A phenylalanine in a loop, flanked by a glutamine and a cysteine, was the most distinctive residue of the site on the target, translation initiation factor 2 subunit beta from Candidatus Helarchaeota archaeon. The binder was a nanobody of 115 residues. All structures and binding outcomes here were estimated computationally, and none was measured.

Target sequence: MDDKAYEELLQRAMSKIPKKVFEHSRFKIPTIRLFFEGNKTSILNFKEIADLLNRNPQHIMKFFLRELATRGNYEGNRATFIGRFGQLTLKSLMKRYTDKFVLCQFCHKPETRIIKEGKFLYLQCQACGAKESVKAI

Starting nanobody: QVQLVESGGALVQPGGSLRLSCAASGFTLTTFIQRWYRQAPGKEREWVAGMKPDGSRTSYEDSVKGRFTISRDDARNTVYLQMNSLKPEDTAVYYCNVYNDTDYWGQGTQVTVSS

This is the structural model for those sequences.
Amino acid sequence: MDDKAYEELLQRAMSKIPKKVFEHSRFKIPTIRLFFEGNKTSILNFKEIADLLNRNPQHIMKFFLRELATRGNYEGNRATFIGRFGQLTLKSLMKRYTDKFVLCQFCHKPETRIIKEGKFLYLQCQACGAKESVKAI
Amino acid sequence: QVQLVESGGALVQPGGSLRLSCAASGFTLTTFIQRWYRQAPGKEREWVAGMKPDGSRTSYEDSVKGRFTISRDDARNTVYLQMNSLKPEDTAVYYCNVYNDTDYWGQGTQVTVSS
Repeated sequence: MDDKAYEELLQRAMSKIPKKVFEHSRFKIPTIRLFFEGNKTSILNFKEIADLLNRNPQHIMKFFLRELATRGNYEGNRATFIGRFGQLTLKSLMKRYTDKFVLCQFCHKPETRIIKEGKFLYLQCQACGAKESVKAI
Repeated sequence: QVQLVESGGALVQPGGSLRLSCAASGFTLTTFIQRWYRQAPGKEREWVAGMKPDGSRTSYEDSVKGRFTISRDDARNTVYLQMNSLKPEDTAVYYCNVYNDTDYWGQGTQVTVSS
């Protein structure tokens, strides 16, 4: 690999990092888009929200199923739950998820990840380096 | 018993200063993240400032950086929020919070910034 090819690889890798991730940004969860069909409620933009939170959609799904005490699945960018759940309930639940599993407990920035060490989970902040325990779902 | 008691909230003029205190009892502050939150009328409670358990680092919400300072007196087991250059938008109930896997909250103290 010559030096020019190597530098182009580095430039492509660097260009894939969103500039807003490295700068101060205002973190805002999009409005939940609901769809009702019979005794089912779907969040149509569930993948978009999971991507903004930088979280595995299945992890968010597990939290929602437990808190709503119901069954459901994640498929085709949407989450579907058995039961009729309104906008306020789901918005509150998403805020609770974010407060527990996304926002740094020290600096309140969303640039975090969940790390598993044995049976324990930790929230690791990439902005400030804080690492705090978090309860498994 | 774990208890947090805030004090120092008052009515002040814009540009004024206040120091809030949060006295902790039933535990030692240095094993928890110390935090301040506030809730303005009609708004959700929002984070304002944080300090690591060992006091080595502090963090602030952008709108209060350079104006507010979180600090601690270990001998008195008390957390402070020094608020300078107060603005009307700082009007809120201010809550002390500590975190170590679990949250503990004070009852809050009212700060009103009005001309």

Residues are numbered sequentially along each chain, without an antibody scheme. At the start, that phenylalanine, target Phe106, lay against Lys52, Arg57 and Ser59 of the nanobody's CDR2. Its neighbor Gln105 met Ile33 and Arg35 of CDR1 and Tyr99 of CDR3. From the framework, Trp47 rested on target Cys107 and His108, and Glu44 on target Lys95. Each design was made from the best one so far, the incumbent, and compared with it.

Per the model, T102D probably enhanced recognition of the target by a wide margin. Thr102, in CDR3, had made no lasting contact, whereas the aspartate lay against target Lys135 and formed a salt bridge with it. Giving that positive charge a negative partner was the likely source of the gain. This design became the incumbent.

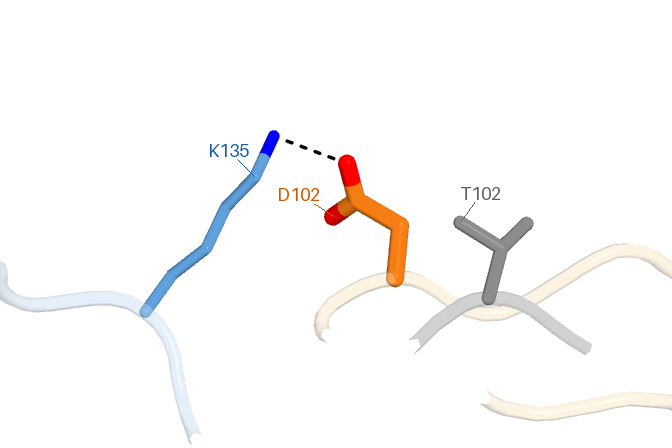
T102D is shown beside target Lys135, with the old side chain in gray, the new one in orange and the target in blue. Throughout, dashed lines are the polar contacts of just the one model drawn; the text follows the consensus of the predictions, so the two can differ.

The R35H variant was predicted to bind far less tightly than the incumbent. Arg35 in CDR1 had hydrogen-bonded to both the backbone and the side chain of target Gln105, and with histidine the nanobody could not be placed reliably. Histidine is shorter and mostly neutral, so it may have been unable to reach the same acceptors. Arg35 stayed.

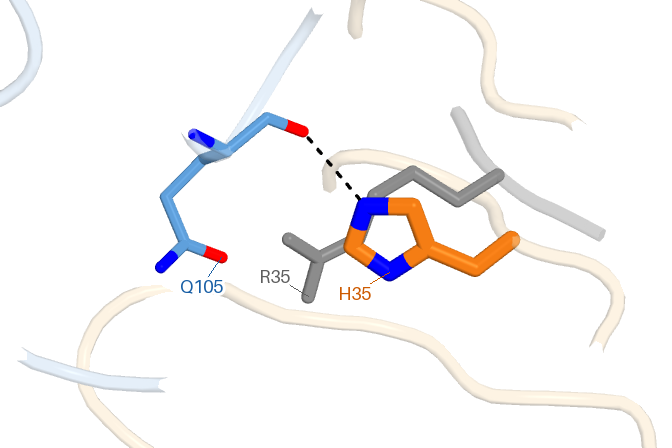
R35H is shown with target Gln105.

Taken on its own, Y99M appeared to disfavor binding in the model. Tyr99 in CDR3 had leaned on target Gln105 and hydrogen-bonded to the backbone of target Ser133, while methionine held no steady contact. The binder also lost the bond from Arg35 to the Gln105 backbone and the packing of Asp102 against target Lys135, which suggested that the tyrosine helped seat other parts of the interface. The mutation was dropped.

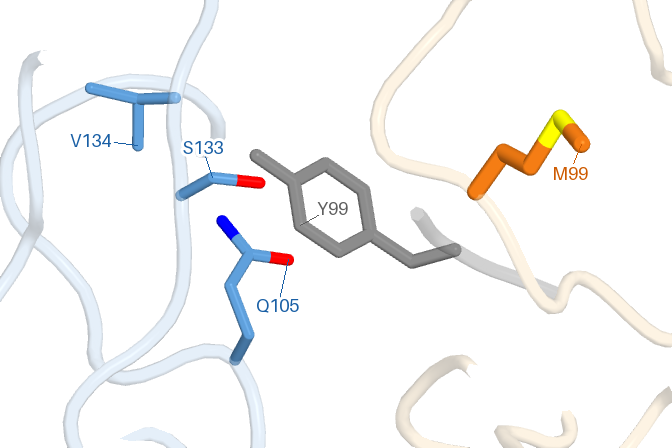
Y99M is shown with target Gln105, Ser133 and Val134.

R35S+R57Y+S59W probably impaired recognition severely, according to the model. Arg35 had bonded to target Gln105. In CDR2, Arg57 and Ser59 had both touched target Phe106 and bonded to the target backbone, at Cys128 and Phe106 respectively, with Ser59 also touching Cys107. No dependable arrangement emerged for the variant. A short serine and two bulky rings could have broken those bonds and crowded the loop, but the blame could not be divided among them. None was kept.

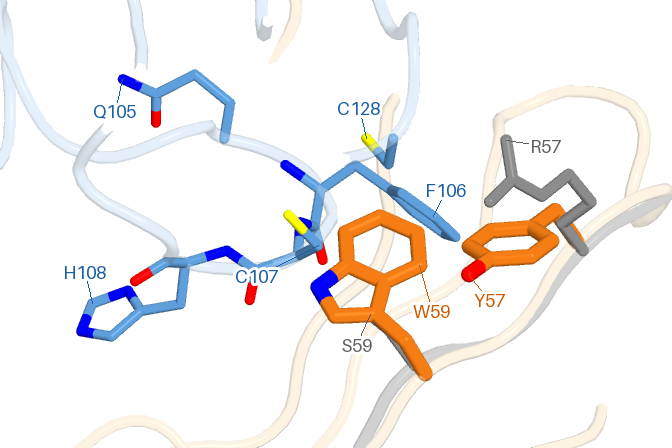
S59W and R57Y are laid onto the earlier design's pose, beside target Gln105, Phe106, Cys107, His108 and Cys128.

The K52R variant was expected to bind less tightly than the incumbent. Lysine and arginine at this CDR2 position both rested against target Phe106, and both carry a positive charge, so the contacts did not explain the decline. The incumbent stood.

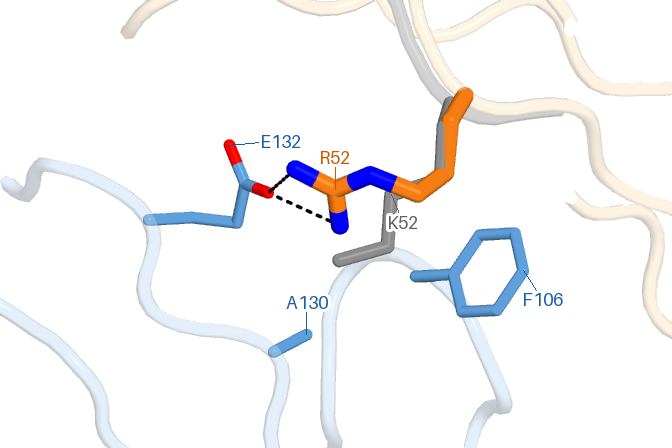
K52R is shown with target Phe106, Ala130 and Glu132.

Taken together, R35K+K52P+D101P appeared to favor binding in the prediction. Lys35 kept the arginine's hydrogen bonds to target Gln105 and also packed against it. Pro52 touched target Phe106 as the lysine had. In CDR3, Asp101 had hydrogen-bonded to target Ser133 and touched Lys135, and Pro101 gave up that bond to lie along Ser133, Val134 and Lys135. Binder Asp102 stopped packing on Lys135 but retained its salt bridge.

Proline offers a compact nonpolar surface and restricts the backbone, which may have suited both loops, although no single mutation could be credited. All three joined T102D in the new incumbent.

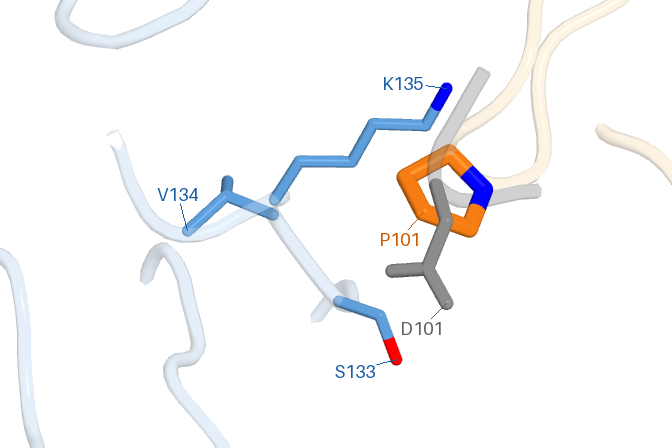
D101P is shown with target Ser133, Val134 and Lys135.

By the model's estimate, Y99K probably did great harm to recognition. The tyrosine's contacts with target Gln105 and the Ser133 backbone gave way to a complex too uncertain to interpret. Lysine has no flat ring to lay against a glutamine, and its charge may have been unwelcome near target Lys100. Tyr99 was retained.

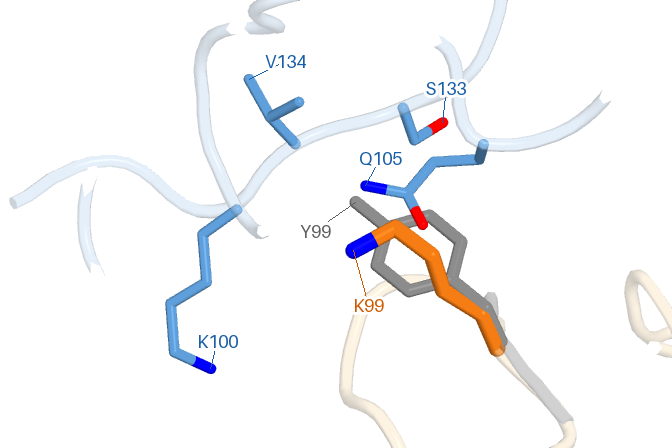
Y99K is laid onto the earlier design's pose, with target Lys100, Gln105, Ser133 and Val134.

The Y99F variant was computed to bind much less tightly than the incumbent. Phenylalanine preserved the ring that had met target Gln105 and removed only the hydroxyl, yet the nanobody no longer had a convincing position on the target. This pointed to the hydroxyl, the likely partner of the target's Ser133 backbone, as an important part of the contact. The design was set aside.

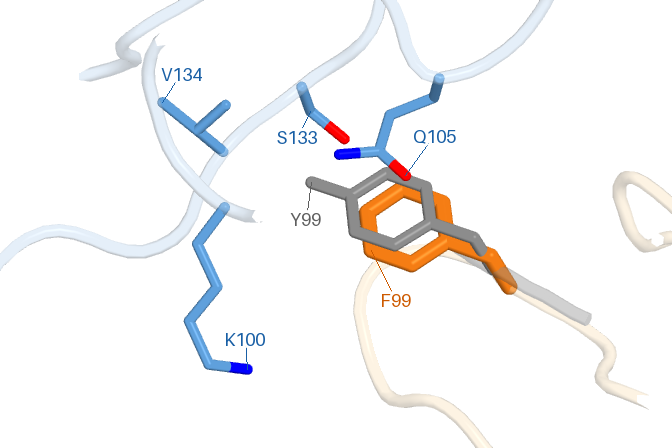
Y99F is shown with target Lys100, Gln105, Ser133 and Val134.

On its own, I33L appeared to improve predicted binding. Ile33 in CDR1 had sat against target Gln105 and Glu132, and leucine kept both while also reaching Phe106. The two side chains are the same size, but leucine branches farther from the backbone, which probably brought a methyl group within reach of the ring. This design became the incumbent.

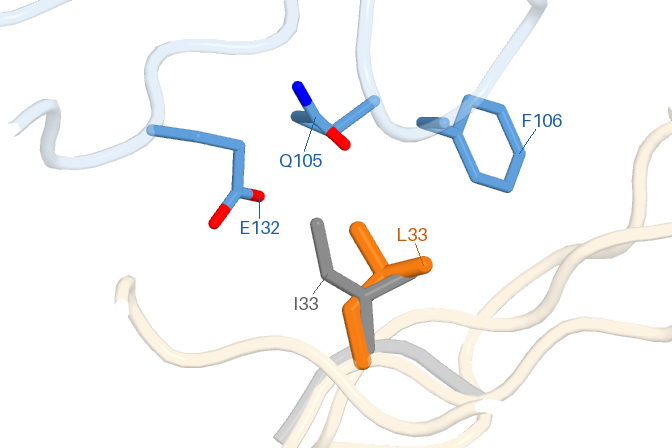
I33L is shown with target Gln105, Phe106 and Glu132.

Per the model, K35R+P101D+D102T probably weakened recognition sharply. In the incumbent, Lys35 had packed and hydrogen-bonded against target Gln105, Pro101 had rested on target Ser133 and Lys135, and Asp102 had paired with Lys135. Restoring the three starting residues, with Leu33 and Pro52 still present, left no trustworthy complex. Loss of the salt bridge was a plausible contributor, given the earlier result for T102D, but its share could not be separated here. The incumbent was unchanged.

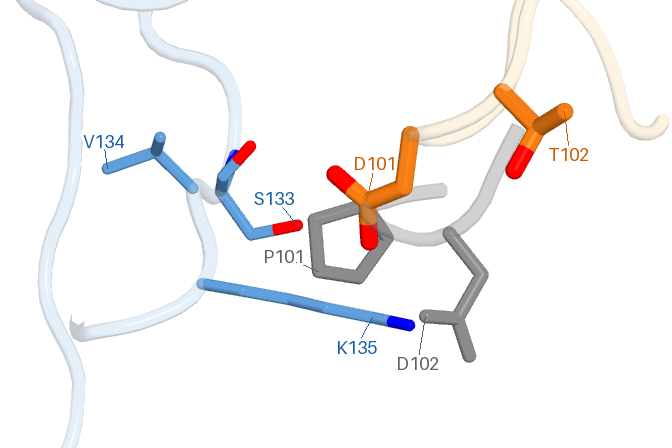
P101D and D102T are shown with target Ser133, Val134 and Lys135.

The L33R variant was predicted to hold the target far less tightly than the incumbent. Arginine still touched target Gln105 and Phe106 and formed a salt bridge with Glu132, and another bridge appeared between binder Asp103 and target Lys100. However, Lys35 no longer packed against target Gln105, nor Ser59 against target Cys107. The long, charged side chain may have disturbed the close fit around this loop, at a cost the new ion pairs did not repay. Leu33 stayed.

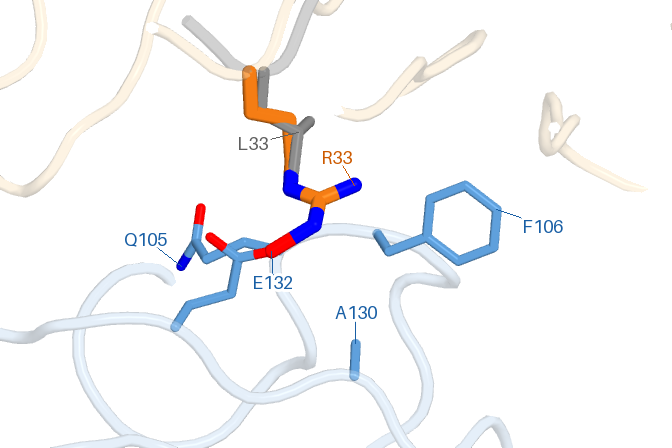
L33R is shown with target Gln105, Phe106, Ala130 and Glu132.

Considered alone, L33F appeared strongly unfavorable to modelled binding. Leucine had fitted among target Gln105, Phe106 and Glu132, but the phenylalanine variant could not be positioned with any assurance. Together with the arginine result, this suggested a space too confined for a larger side chain, even a hydrophobic one. The mutation was not kept.

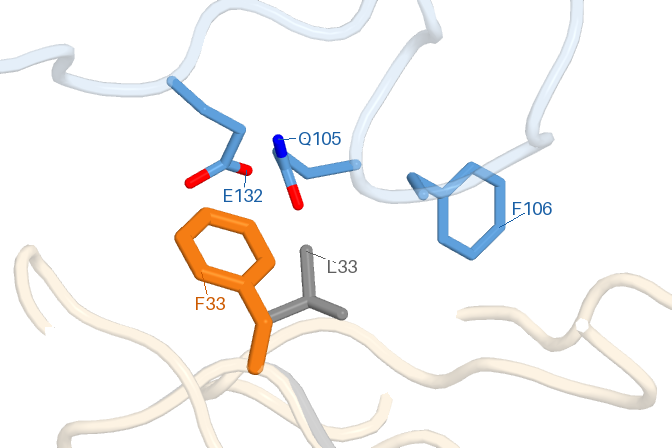
L33F is laid onto the earlier design's pose, with target Gln105, Phe106 and Glu132.

The model indicated that R57M probably impaired recognition greatly. Arg57 had lain against target Phe106 and hydrogen-bonded to the backbone of target Cys128, and the variant yielded no reliable contacts to compare. Methionine can mimic arginine's nonpolar stem but lacks its charge and hydrogen-bond donors, so the guanidinium group was likely what mattered. Arg57 remained.

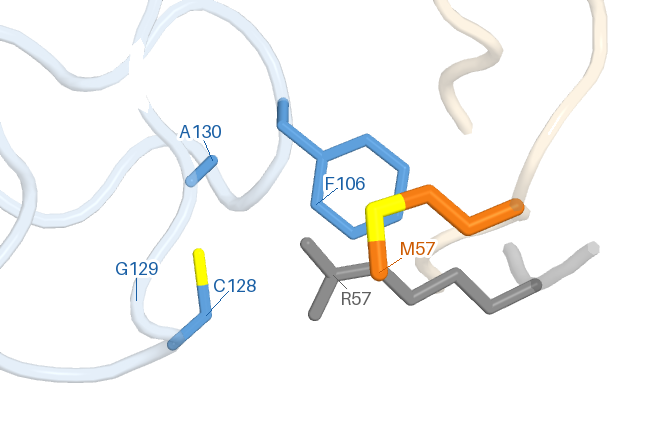
R57M is shown with target Phe106, Cys128, Gly129 and Ala130.

The Y99H variant was expected to bind more weakly than the incumbent. Histidine preserved the packing against target Gln105 but lost the bond to the Ser133 backbone, and binder Leu33 lost touch with target Glu132. The smaller ring was probably too short to span both of the tyrosine's partners. The incumbent held.

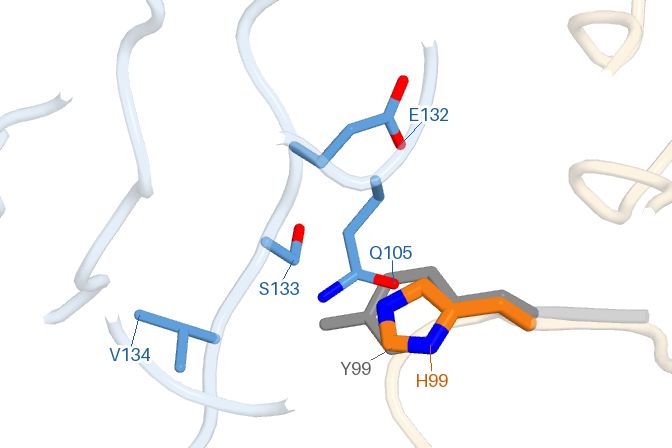
Y99H is shown with target Gln105, Glu132, Ser133 and Val134.

Taken by itself, Y99D appeared to disfavor binding heavily in the calculation. Where tyrosine had linked target Gln105 and Ser133, aspartate left the binding mode unresolved. It has neither the ring nor the reach, and it may also have been repelled by nearby target Glu132. Tyr99 was again retained.

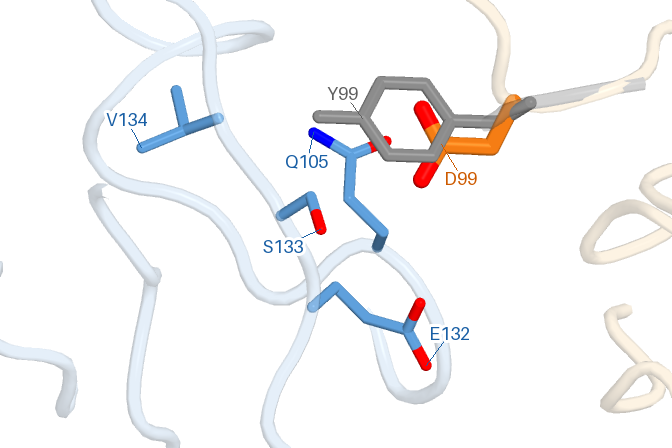
Y99D is laid onto the earlier design's pose, with target Gln105, Glu132, Ser133 and Val134.

According to the model, T31S probably left recognition about as it was. Neither threonine nor serine at this CDR1 position made a persistent contact, so removing a methyl group presumably changed little at the interface. The incumbent kept Thr31.

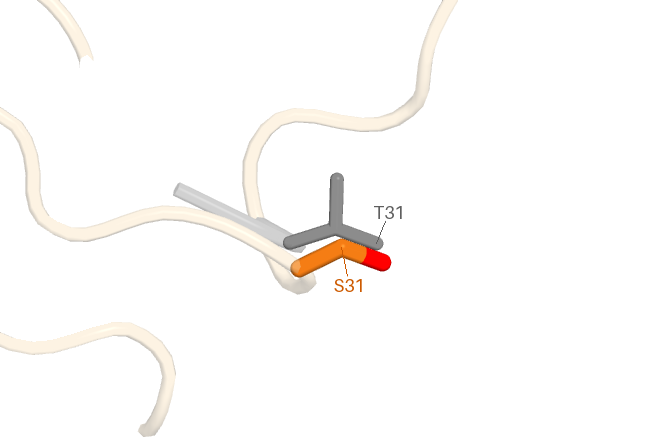
T31S is shown with no target residue close enough to be drawn.

The best design overall was therefore I33L+R35K+K52P+D101P+T102D. It was predicted to bind far better than the starting nanobody, with moderate confidence in the modelled interface.

Final nanobody: QVQLVESGGALVQPGGSLRLSCAASGFTLTTFLQKWYRQAPGKEREWVAGMPPDGSRTSYEDSVKGRFTISRDDARNTVYLQMNSLKPEDTAVYYCNVYNPDDYWGQGTQVTVSS

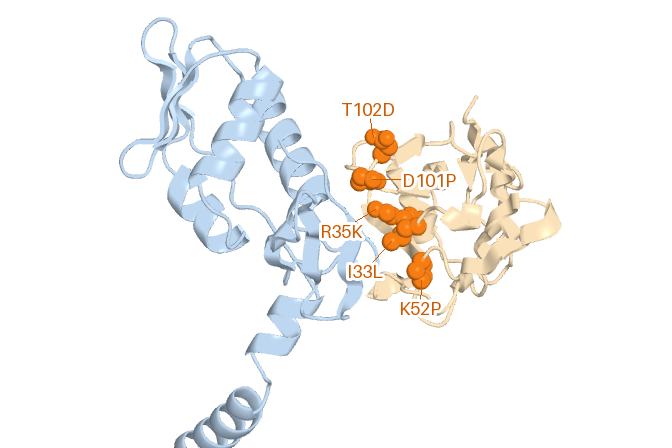
The whole final complex is shown with the target in pale blue, the binder in pale orange and the side chains that differ from the start as orange spheres.

The predictions favored a binder that fitted closely around target Gln105 and Phe106 while also holding the stretch from Cys128 to Lys135. Binder position 33 did best with a medium aliphatic side chain, leucine ahead of isoleucine. Position 35 suited a long hydrogen-bond donor for Gln105, lysine in the best design. Arg57 and Tyr99 each combined packing with a bond to the target backbone, and position 102 benefited from an acid facing Lys135. Prolines at 52 and 101 supplied compact packing, though they were favored only as a group with Lys35. Ser59, Trp47 and Glu44 also carried contacts but were never tested individually.

The predictions argued against replacing Tyr99, even with phenylalanine, and against methionine at 57, histidine at 35, arginine at 52, or a large side chain at 33. An added salt bridge was favored where the binder had previously made no steady contact, but not where it came at the expense of packing around the target's Gln105 loop.